Target, an AFP-like domain-containing protein from Bacteroidales: MVFHAVTMYPVPNDLVNLRVLTTLKNELGTLVGYSSHDKGVVIPAAAVALGACVIEKHFTIDRTMIGPDHIASVEPRGMELTKRYSSVVWQSLGSAERELNENEKAARIKYGVSVTSKRNIPAGKIIEEDDIMVKCPGGGISPVKYWDLFGKKATKDIAVDKTIYDGDIA

Starting binder, a 117-residue nanobody: QLQLVESGGGLVQAGGSMRLSCAASGFIENMLLGWHRQAPGKQRELVAKILEEDTTYDDSVKGRFTISRDNTKNTVYLQMNSLKVEDTAVYYCAALELEGNELFHYWGQGTQVTVSS

Here is the predicted structure of the unmutated complex.
Amino acid sequence: MVFHAVTMYPVPNDLVNLRVLTTLKNELGTLVGYSSHDKGVVIPAAAVALGACVIEKHFTIDRTMIGPDHIASVEPRGMELTKRYSSVVWQSLGSAERELNENEKAARIKYGVSVTSKRNIPAGKIIEEDDIMVKCPGGGISPVKYWDLFGKKATKDIAVDKTIYDGDIA
Amino acid sequence: QLQLVESGGGLVQAGGSMRLSCAASGFIENMLLGWHRQAPGKQRELVAKILEEDTTYDDSVKGRFTISRDNTKNTVYLQMNSLKVEDTAVYYCAALELEGNELFHYWGQGTQVTVSS
């Protein structure tokens, strides 16, 4: 196992160079770790996303104690957050192959897209299938209501390629 | 292209019950599925829809009709109880599939339901 570390305490964010983790992993073909001398809990979690399987971090009870190791160390709360966030990131990595799970497919219908105008829709026009499509993002009328819209009227002029909201149709 | 084929329609007396089935040629899991109907001289109207476990019904059929599905058989059902003459229509099975950012619509050819007094 090989570690990426910067021998500064604390290391400035712009000198951390997390991309070195990717280089070490690709060139050496071994497990890589990150030895964290940065402040806080964000950069160790990002190191996991770049392929670090071990996070090394100094621990202290009180950050006000004198010495460079104490300044760069985390208190017990900081260590717990580092562990928790690194674990969440690790669980979220999944596969490089995109596969939609059953919950993701249904959730995209419910929340991920909105009914969107396909063309100009004059005020008072009865909505037809050719008037509407769906697009990201969510927040407008969900496709769950797609069939409910036919036979209803636009309450105002709707320009092409606009998210449609509940008040736009009556 | 997903194909939908309805069955189970026919003649029934008012107050009776009937179950419609819609056989799909492919997987229907995670699609928005629905039943629509069109009475003579009227526009087609949504009767019931289902996405996962969430069901929605037109007010005119609430408490009388139940939409359900069997994902292992790729089949959608409409159980119709306490039928009224006003329920007479051609009933269509429909599905909406979101693939990427494109919405695909699928319709069956319809099955006649006739409720006699």

The site had two parts: a charged target helix running through Glu102, Ala106 and Lys110, and a more hydrophobic patch around Val144, Tyr146 and Trp147. The nanobody's three CDR loops reached across both, and its framework residues His36 and Leu46 helped enclose target Trp147. Residues are numbered sequentially along each chain, without an antibody numbering scheme. All structures and outcomes here were computed, and none was tested experimentally.

## Design 1: E52M and H105Q

In the starting nanobody, Glu52 of CDR2 rested on target Ala106 and formed a salt bridge with Lys110. His105 of CDR3 hydrogen-bonded to target Glu129 and lay against Tyr146. With E52M and H105Q, predicted affinity increased, and both changes were kept.

Met52 gave up the salt bridge but stayed on target Ala106, while Gln105 hydrogen-bonded to both Glu129 and Trp147. Binder Phe27 also met target Glu102. The added hydrogen bond may have helped, though neither change was tested alone.

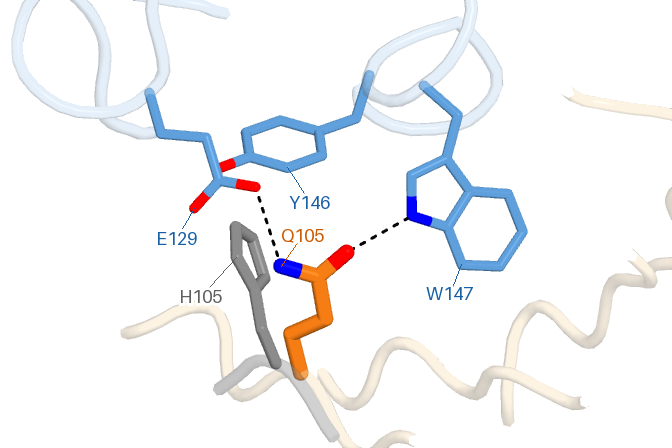
H105Q beside target Glu129, Tyr146 and Trp147, with the old side chain gray, the new one orange and target residues blue. Throughout, dashed lines are the polar contacts of just the one model drawn; a bond that most other predictions lack is treated as absent in the text.

## Design 2: L33I and K49R

L33I altered a CDR1 residue that only grazed target Trp147. K49R replaced a CDR2 lysine that lay along Trp147, hydrogen-bonded to the Val144 backbone and paired with Asp148. Computed binding stayed about level, and neither change was adopted.

Arg49 made the same polar contacts but leaned on target Val144 instead of Trp147, and Ile33 remained peripheral. Either long, positive side chain seemed able to serve here.

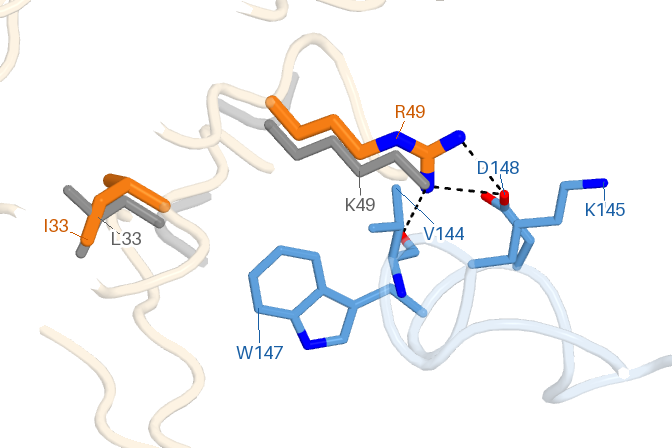
K49R and L33I with target Val144, Lys145, Trp147 and Asp148.

## Design 3: L98I

Leu98 in CDR3 sat against target Arg108, Ile109 and Val113, and L98I moved its branch point closer to the backbone. Predicted affinity was essentially unchanged, so design 1 remained the best design so far.

Ile98 additionally reached target Val134 and Pro143. Binder Asn101 gained a hydrogen bond to the target's Cys136 backbone, and binder Gln105 met Tyr146. These extra contacts did not translate into a better design.

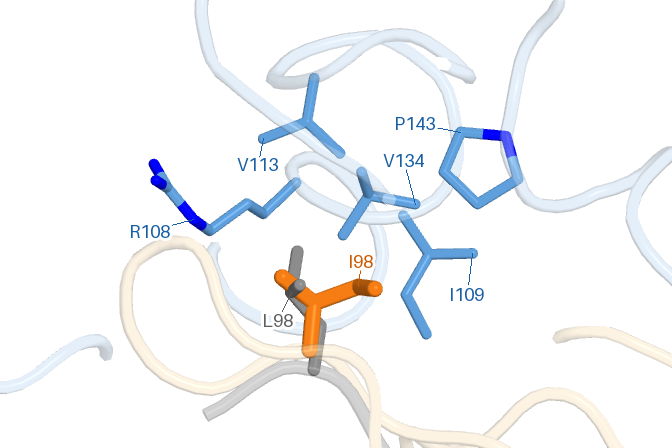
L98I among target Arg108, Ile109, Val113, Val134 and Pro143.

## Design 4: N30G

N30G removed a CDR1 side chain that hydrogen-bonded to target Glu102 and pressed against both it and Lys105. Computed binding went up, making this the best design so far.

Gly30 only brushed the helix, but target Glu102 found new binder partners: a salt bridge with framework Arg69, a hydrogen bond with Asn71 and contact with Met52. Binder Phe27 left Glu102, and Asn101 lost its hydrogen bond to target Arg108. Removing the side chain probably let the helix settle closer to the framework.

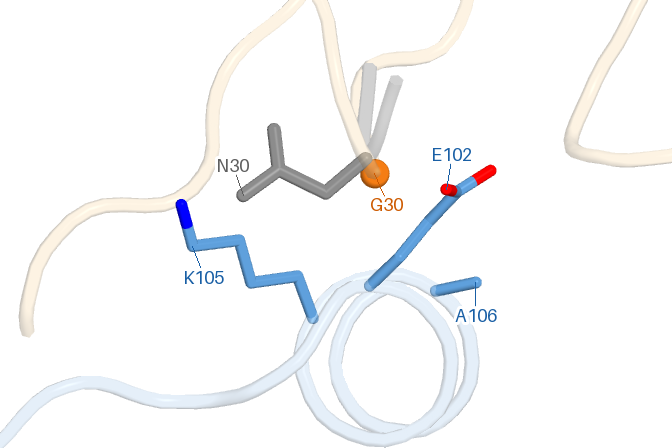
N30G next to target Glu102, Lys105 and Ala106.

## Design 5: L98Q and L103W

Two CDR3 leucines changed together: L98Q at the contact with target Arg108, Ile109 and Val113, and L103W at the contact with Val134 and Tyr146. Predicted affinity decreased sharply, and both leucines were retained.

The complex could not be modelled reliably, so the new contacts were unknown. Glutamine may have put a polar group among hydrophobic neighbours, tryptophan may have been too large, or both.

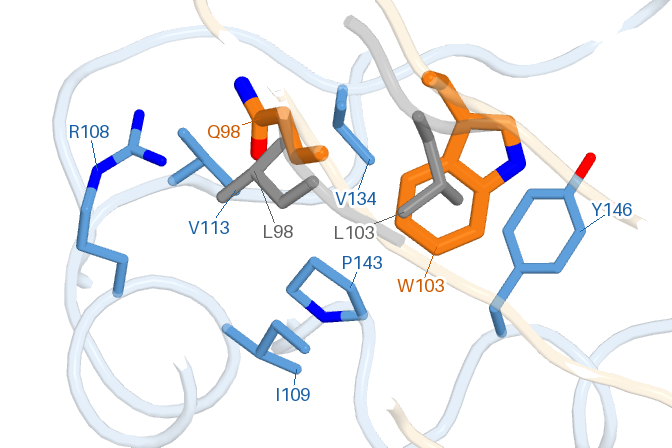
L98Q and L103W laid onto the earlier design's pose, near target Arg108, Ile109, Val113, Val134 and Tyr146.

## Design 6: L32V and L96M

Binder Leu32 touched target Val144 and Trp147, while binder Leu96 touched Tyr146 and Trp147. The combination of L32V and L96M was expected to hurt binding and was dropped.

Both replacements kept those partners, with Val32 adding target Ile109 and Met96 adding Val144, so the contacts did not explain the decline. The leucines perhaps fitted around Trp147 more snugly.

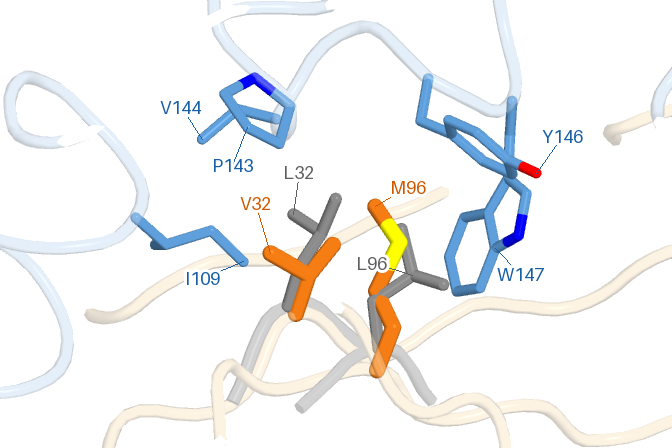
L96M and L32V with target Ile109, Pro143, Val144, Tyr146 and Trp147.

## Design 7: E29D and L98V

E29D shortened a CDR1 acid that lay against the similarly charged target Glu102. L98V shortened the CDR3 residue facing target Arg108, Ile109 and Val113. Together they increased predicted affinity, and both were carried forward.

Asp29 remained near target Glu102 but formed a salt bridge with target Arg98, which plausibly offset the repulsion. Val98 kept the leucine's partners and added Pro143. Binder Asn101 engaged target Lys135 and the Cys136 backbone, and binder Gln105 met Tyr146, although Gly100 lost its backbone hydrogen bond to target Arg108. Similar CDR3 gains had brought no benefit in design 3, which hinted at a role for Asp29 without isolating it.

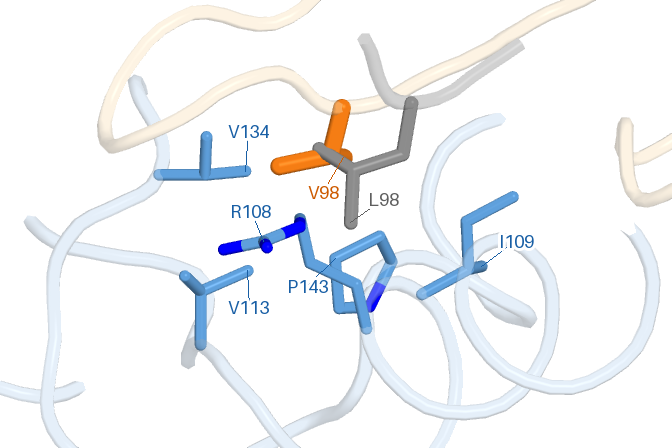
L98V among target Arg108, Ile109, Val113, Val134 and Pro143.

## Design 8: M31I and M52Y

Binder Met31 lightly touched target Lys105 and Ile109, and Met52 rested on target Glu102 and Ala106. After M31I and M52Y, computed binding went down steeply, leaving design 7 as the best design so far.

Neither new residue held a consistent contact, and binder Asp29 moved away from target Glu102. The bulky tyrosine may have displaced the helix, or the branched isoleucine may have reshaped CDR1.

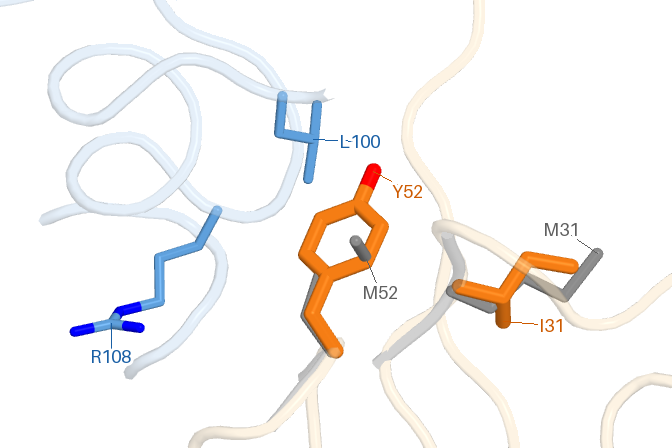
M52Y and M31I near target Leu100 and Arg108, with the old binder laid onto the new pose.

## Design 9: L33I and N101S

L33I, on the fringe of target Trp147, returned alongside N101S. Binder Asn101 had lain against target Lys135 and hydrogen-bonded to the Cys136 backbone. A large decrease in predicted affinity followed, and the pair was discarded.

Ile33 again made little contact, and Ser101 only skimmed target Val113, Val134 and Cys136. Across the interface, binder Arg69 and Asn71 released target Glu102. Since L33I had been tolerated in design 2, the likelier cause was serine being too short to anchor CDR3.

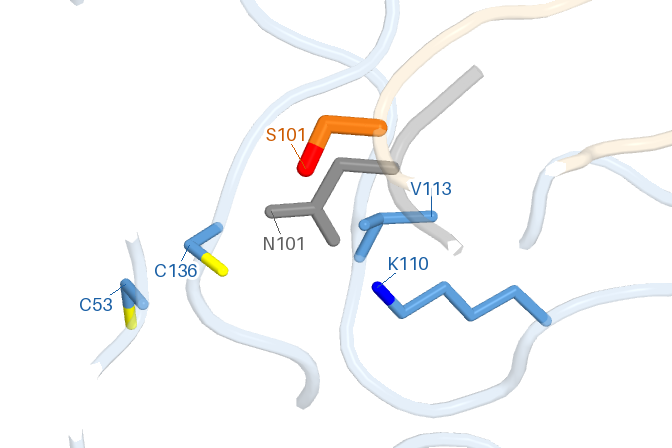
N101S with target Cys53, Lys110, Val113 and Cys136, the old binder laid onto the new pose.

## Design 10: D54E

Asp54 in CDR2 formed a salt bridge with target Lys110, and D54E lengthened it by one carbon. The change made no clear difference to computed binding and was not kept.

Glu54 formed the same bridge. The flexible lysine could presumably adjust to an acid of either length.

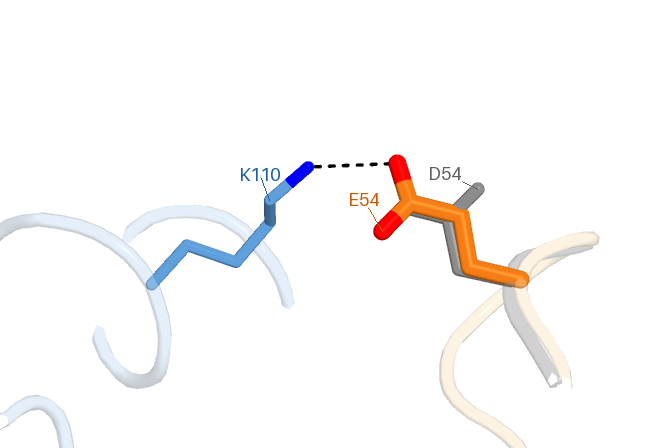
D54E facing target Lys110.

## Design 11: E102F and Q105L

E102F changed the binder's own Glu102, which scarcely reached target Val134. Q105L replaced the glutamine that hydrogen-bonded to target Glu129 and Trp147 and rested on Tyr146. Predicted affinity decreased, so neither change was retained.

Phe102 stayed at the margin, while Leu105 touched target Tyr146 and Trp147 without either hydrogen bond. Hydrophobic contact probably failed to replace those bonds, though the phenylalanine may also have carried a cost.

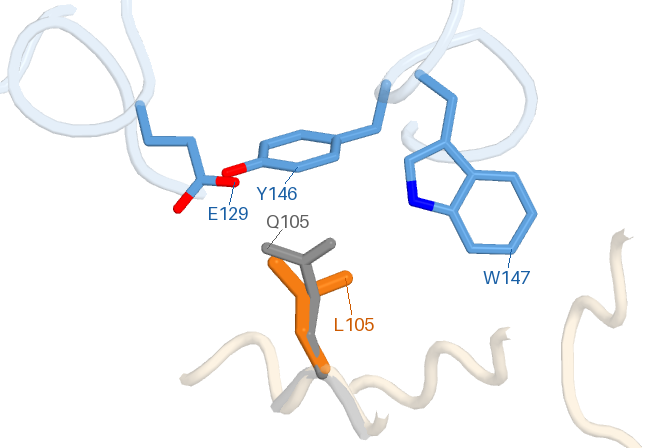
Q105L beside target Glu129, Tyr146 and Trp147.

## Design 12: L51I

Leu51 in CDR2 lay along the target helix at Ala106, Ile109 and Lys110. L51I preserved its size and altered only its branching. Computed binding went down markedly, and leucine stayed.

Ile51 kept target Ile109 and reached Val144 but lost Ala106 and Lys110. In CDR3, Val98 gained target Val134 while Asn101 slipped off Lys135. This single change suggested that the fit to the helix depended on leucine's shape as well as its hydrophobicity.

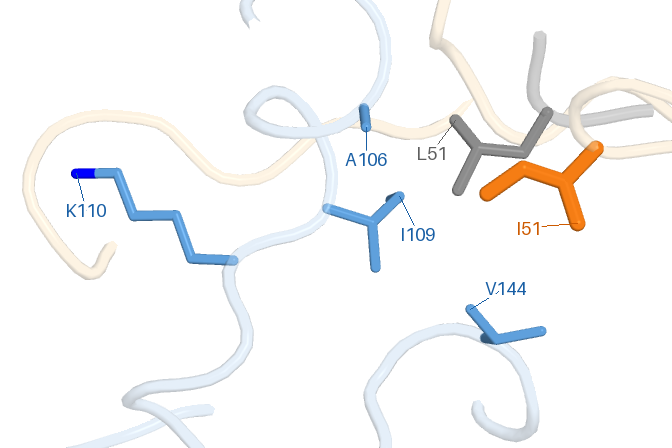
L51I with target Ala106, Ile109, Lys110 and Val144.

## Design 13: G30A

In the best design so far, binder Gly30 shared a backbone-to-backbone hydrogen bond with target Ala106. Adding a methyl group through G30A was expected to hurt binding, and glycine was kept.

Ala30 touched target Glu102 and Lys105, much as the original asparagine had. The backbone bond to Ala106 disappeared, and binder Met52, Arg69 and Asn71 all lost target Glu102, although Gly100 regained its bond to target Arg108. Even a methyl group apparently obstructed the close approach.

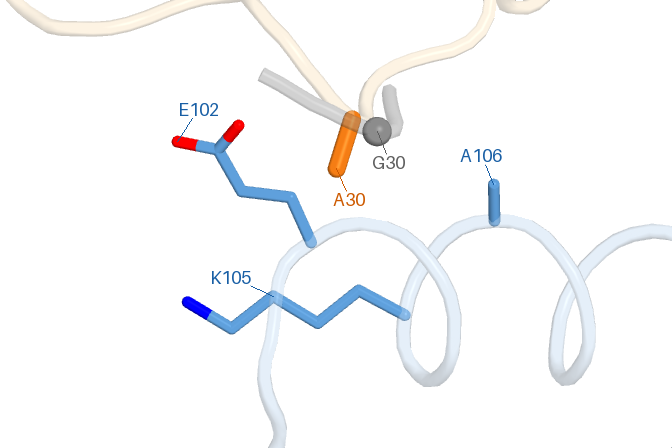
G30A next to target Glu102, Lys105 and Ala106.

## Design 14: M52D and Q105H

M52D placed an acid where methionine had touched target Glu102 and Ala106. Q105H restored the starting histidine where glutamine had engaged target Glu129, Tyr146 and Trp147. Predicted affinity decreased greatly, and the design was set aside.

His105 kept both hydrogen bonds, but Asp52 found no stable partner. Binder Asp29 and Leu51 lost target Glu102 and Ala106 respectively, while binder Phe27, Met31 and Glu97 met target Arg108, suggesting a shifted pose. Repulsion between Asp52 and target Glu102 was a plausible cause, though it was not tested separately.

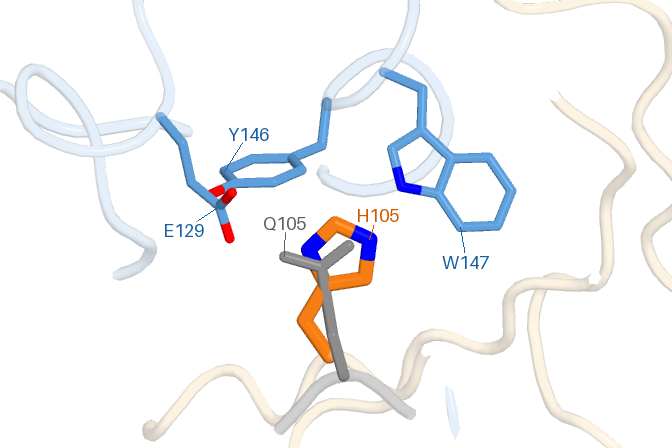
Q105H beside target Glu129, Tyr146 and Trp147.

## Design 15: G30F

G30F put an aromatic ring on the CDR1 residue whose backbone bonded to target Ala106. Computed binding went far down, and the change was rejected.

Phe30 pressed on target Glu102 and Lys105, and binder Met52, Arg69 and Asn71 again lost their hold on Glu102. CDR3 gained contacts with target Val134 and Arg108 without making up the loss. Asparagine, alanine and phenylalanine had all fared worse than glycine, consistent with a lack of room at this position.

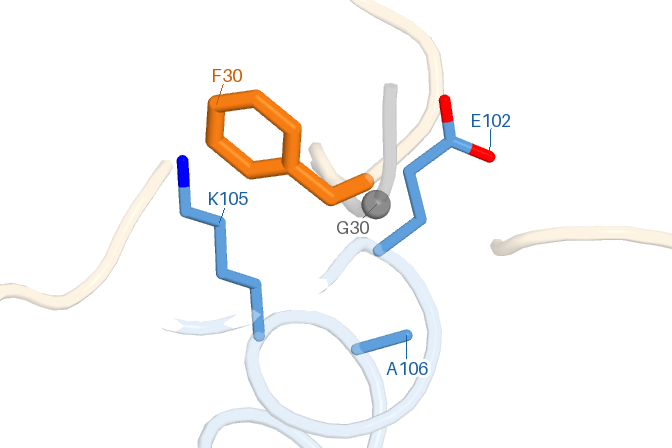
G30F next to target Glu102, Lys105 and Ala106.

## Design 16: F27E and M52S

Binder Phe27 lay against target Arg98, and Met52 against target Glu102 and Ala106. With F27E and M52S, predicted affinity decreased, and neither change was adopted.

Glu27 formed no lasting contact despite the target arginine's opposite charge, and Ser52 only just reached Ala106. Lost packing at either position could have accounted for the result.

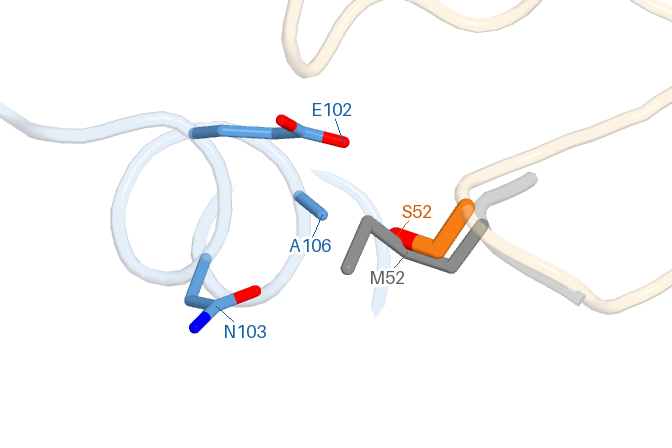
M52S near target Glu102, Asn103 and Ala106.

## The resulting nanobody

Design 7 was the best overall. It carried E29D, N30G, E52M, L98V and H105Q, its interface was modelled with confidence, and its predicted binding was far better than that of the starting nanobody.

Final sequence: QLQLVESGGGLVQAGGSMRLSCAASGFIDGMLLGWHRQAPGKQRELVAKILMEDTTYDDSVKGRFTISRDNTKNTVYLQMNSLKVEDTAVYYCAALEVEGNELFQYWGQGTQVTVSS

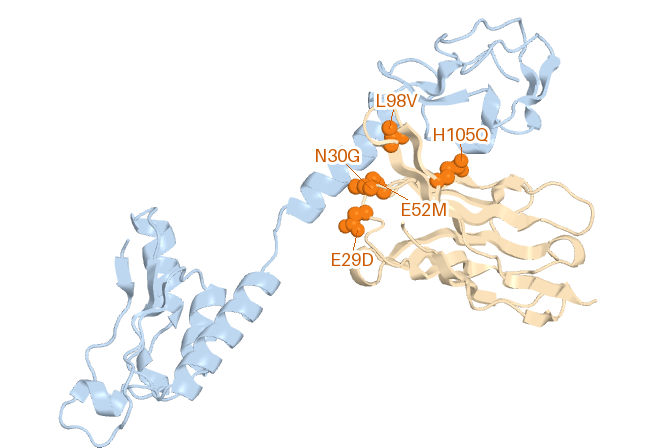
The whole final complex, with the target pale blue, the binder pale orange and side chains that differ from the start as orange spheres.

## What this target wants

Along the target helix, the predictions favored a close fit. Glycine at binder position 30 appeared to let Arg69 and Asn71 reach target Glu102, while Leu51 and Met52 supplied nonpolar contact around Ala106. Binder acids at 29, 54 and 97 paired with target Arg98, Lys110 and Lys105 respectively, and either acid served at 54.

Around target Tyr146 and Trp147, the favored binder kept leucines at 32, 96 and 103, supported by His36, Leu46 and Ala94. It had a positive side chain at 49 for target Asp148 and a hydrogen-bonding glutamine at 105. Elsewhere in CDR3, the predictions favored an aliphatic residue at 98 and asparagine at 101 to reach the target's Cys136 backbone.

The clearest things to avoid, each tested alone, were side chains at binder position 30 and isoleucine at 51. Paired changes also argued, less directly, against tyrosine, aspartate or serine at 52, serine at 101, leucine at 105, and replacing the leucines around the aromatic patch. Added contacts alone were a poor guide to predicted affinity, and several of the largest losses came with a weakened hold on the target helix.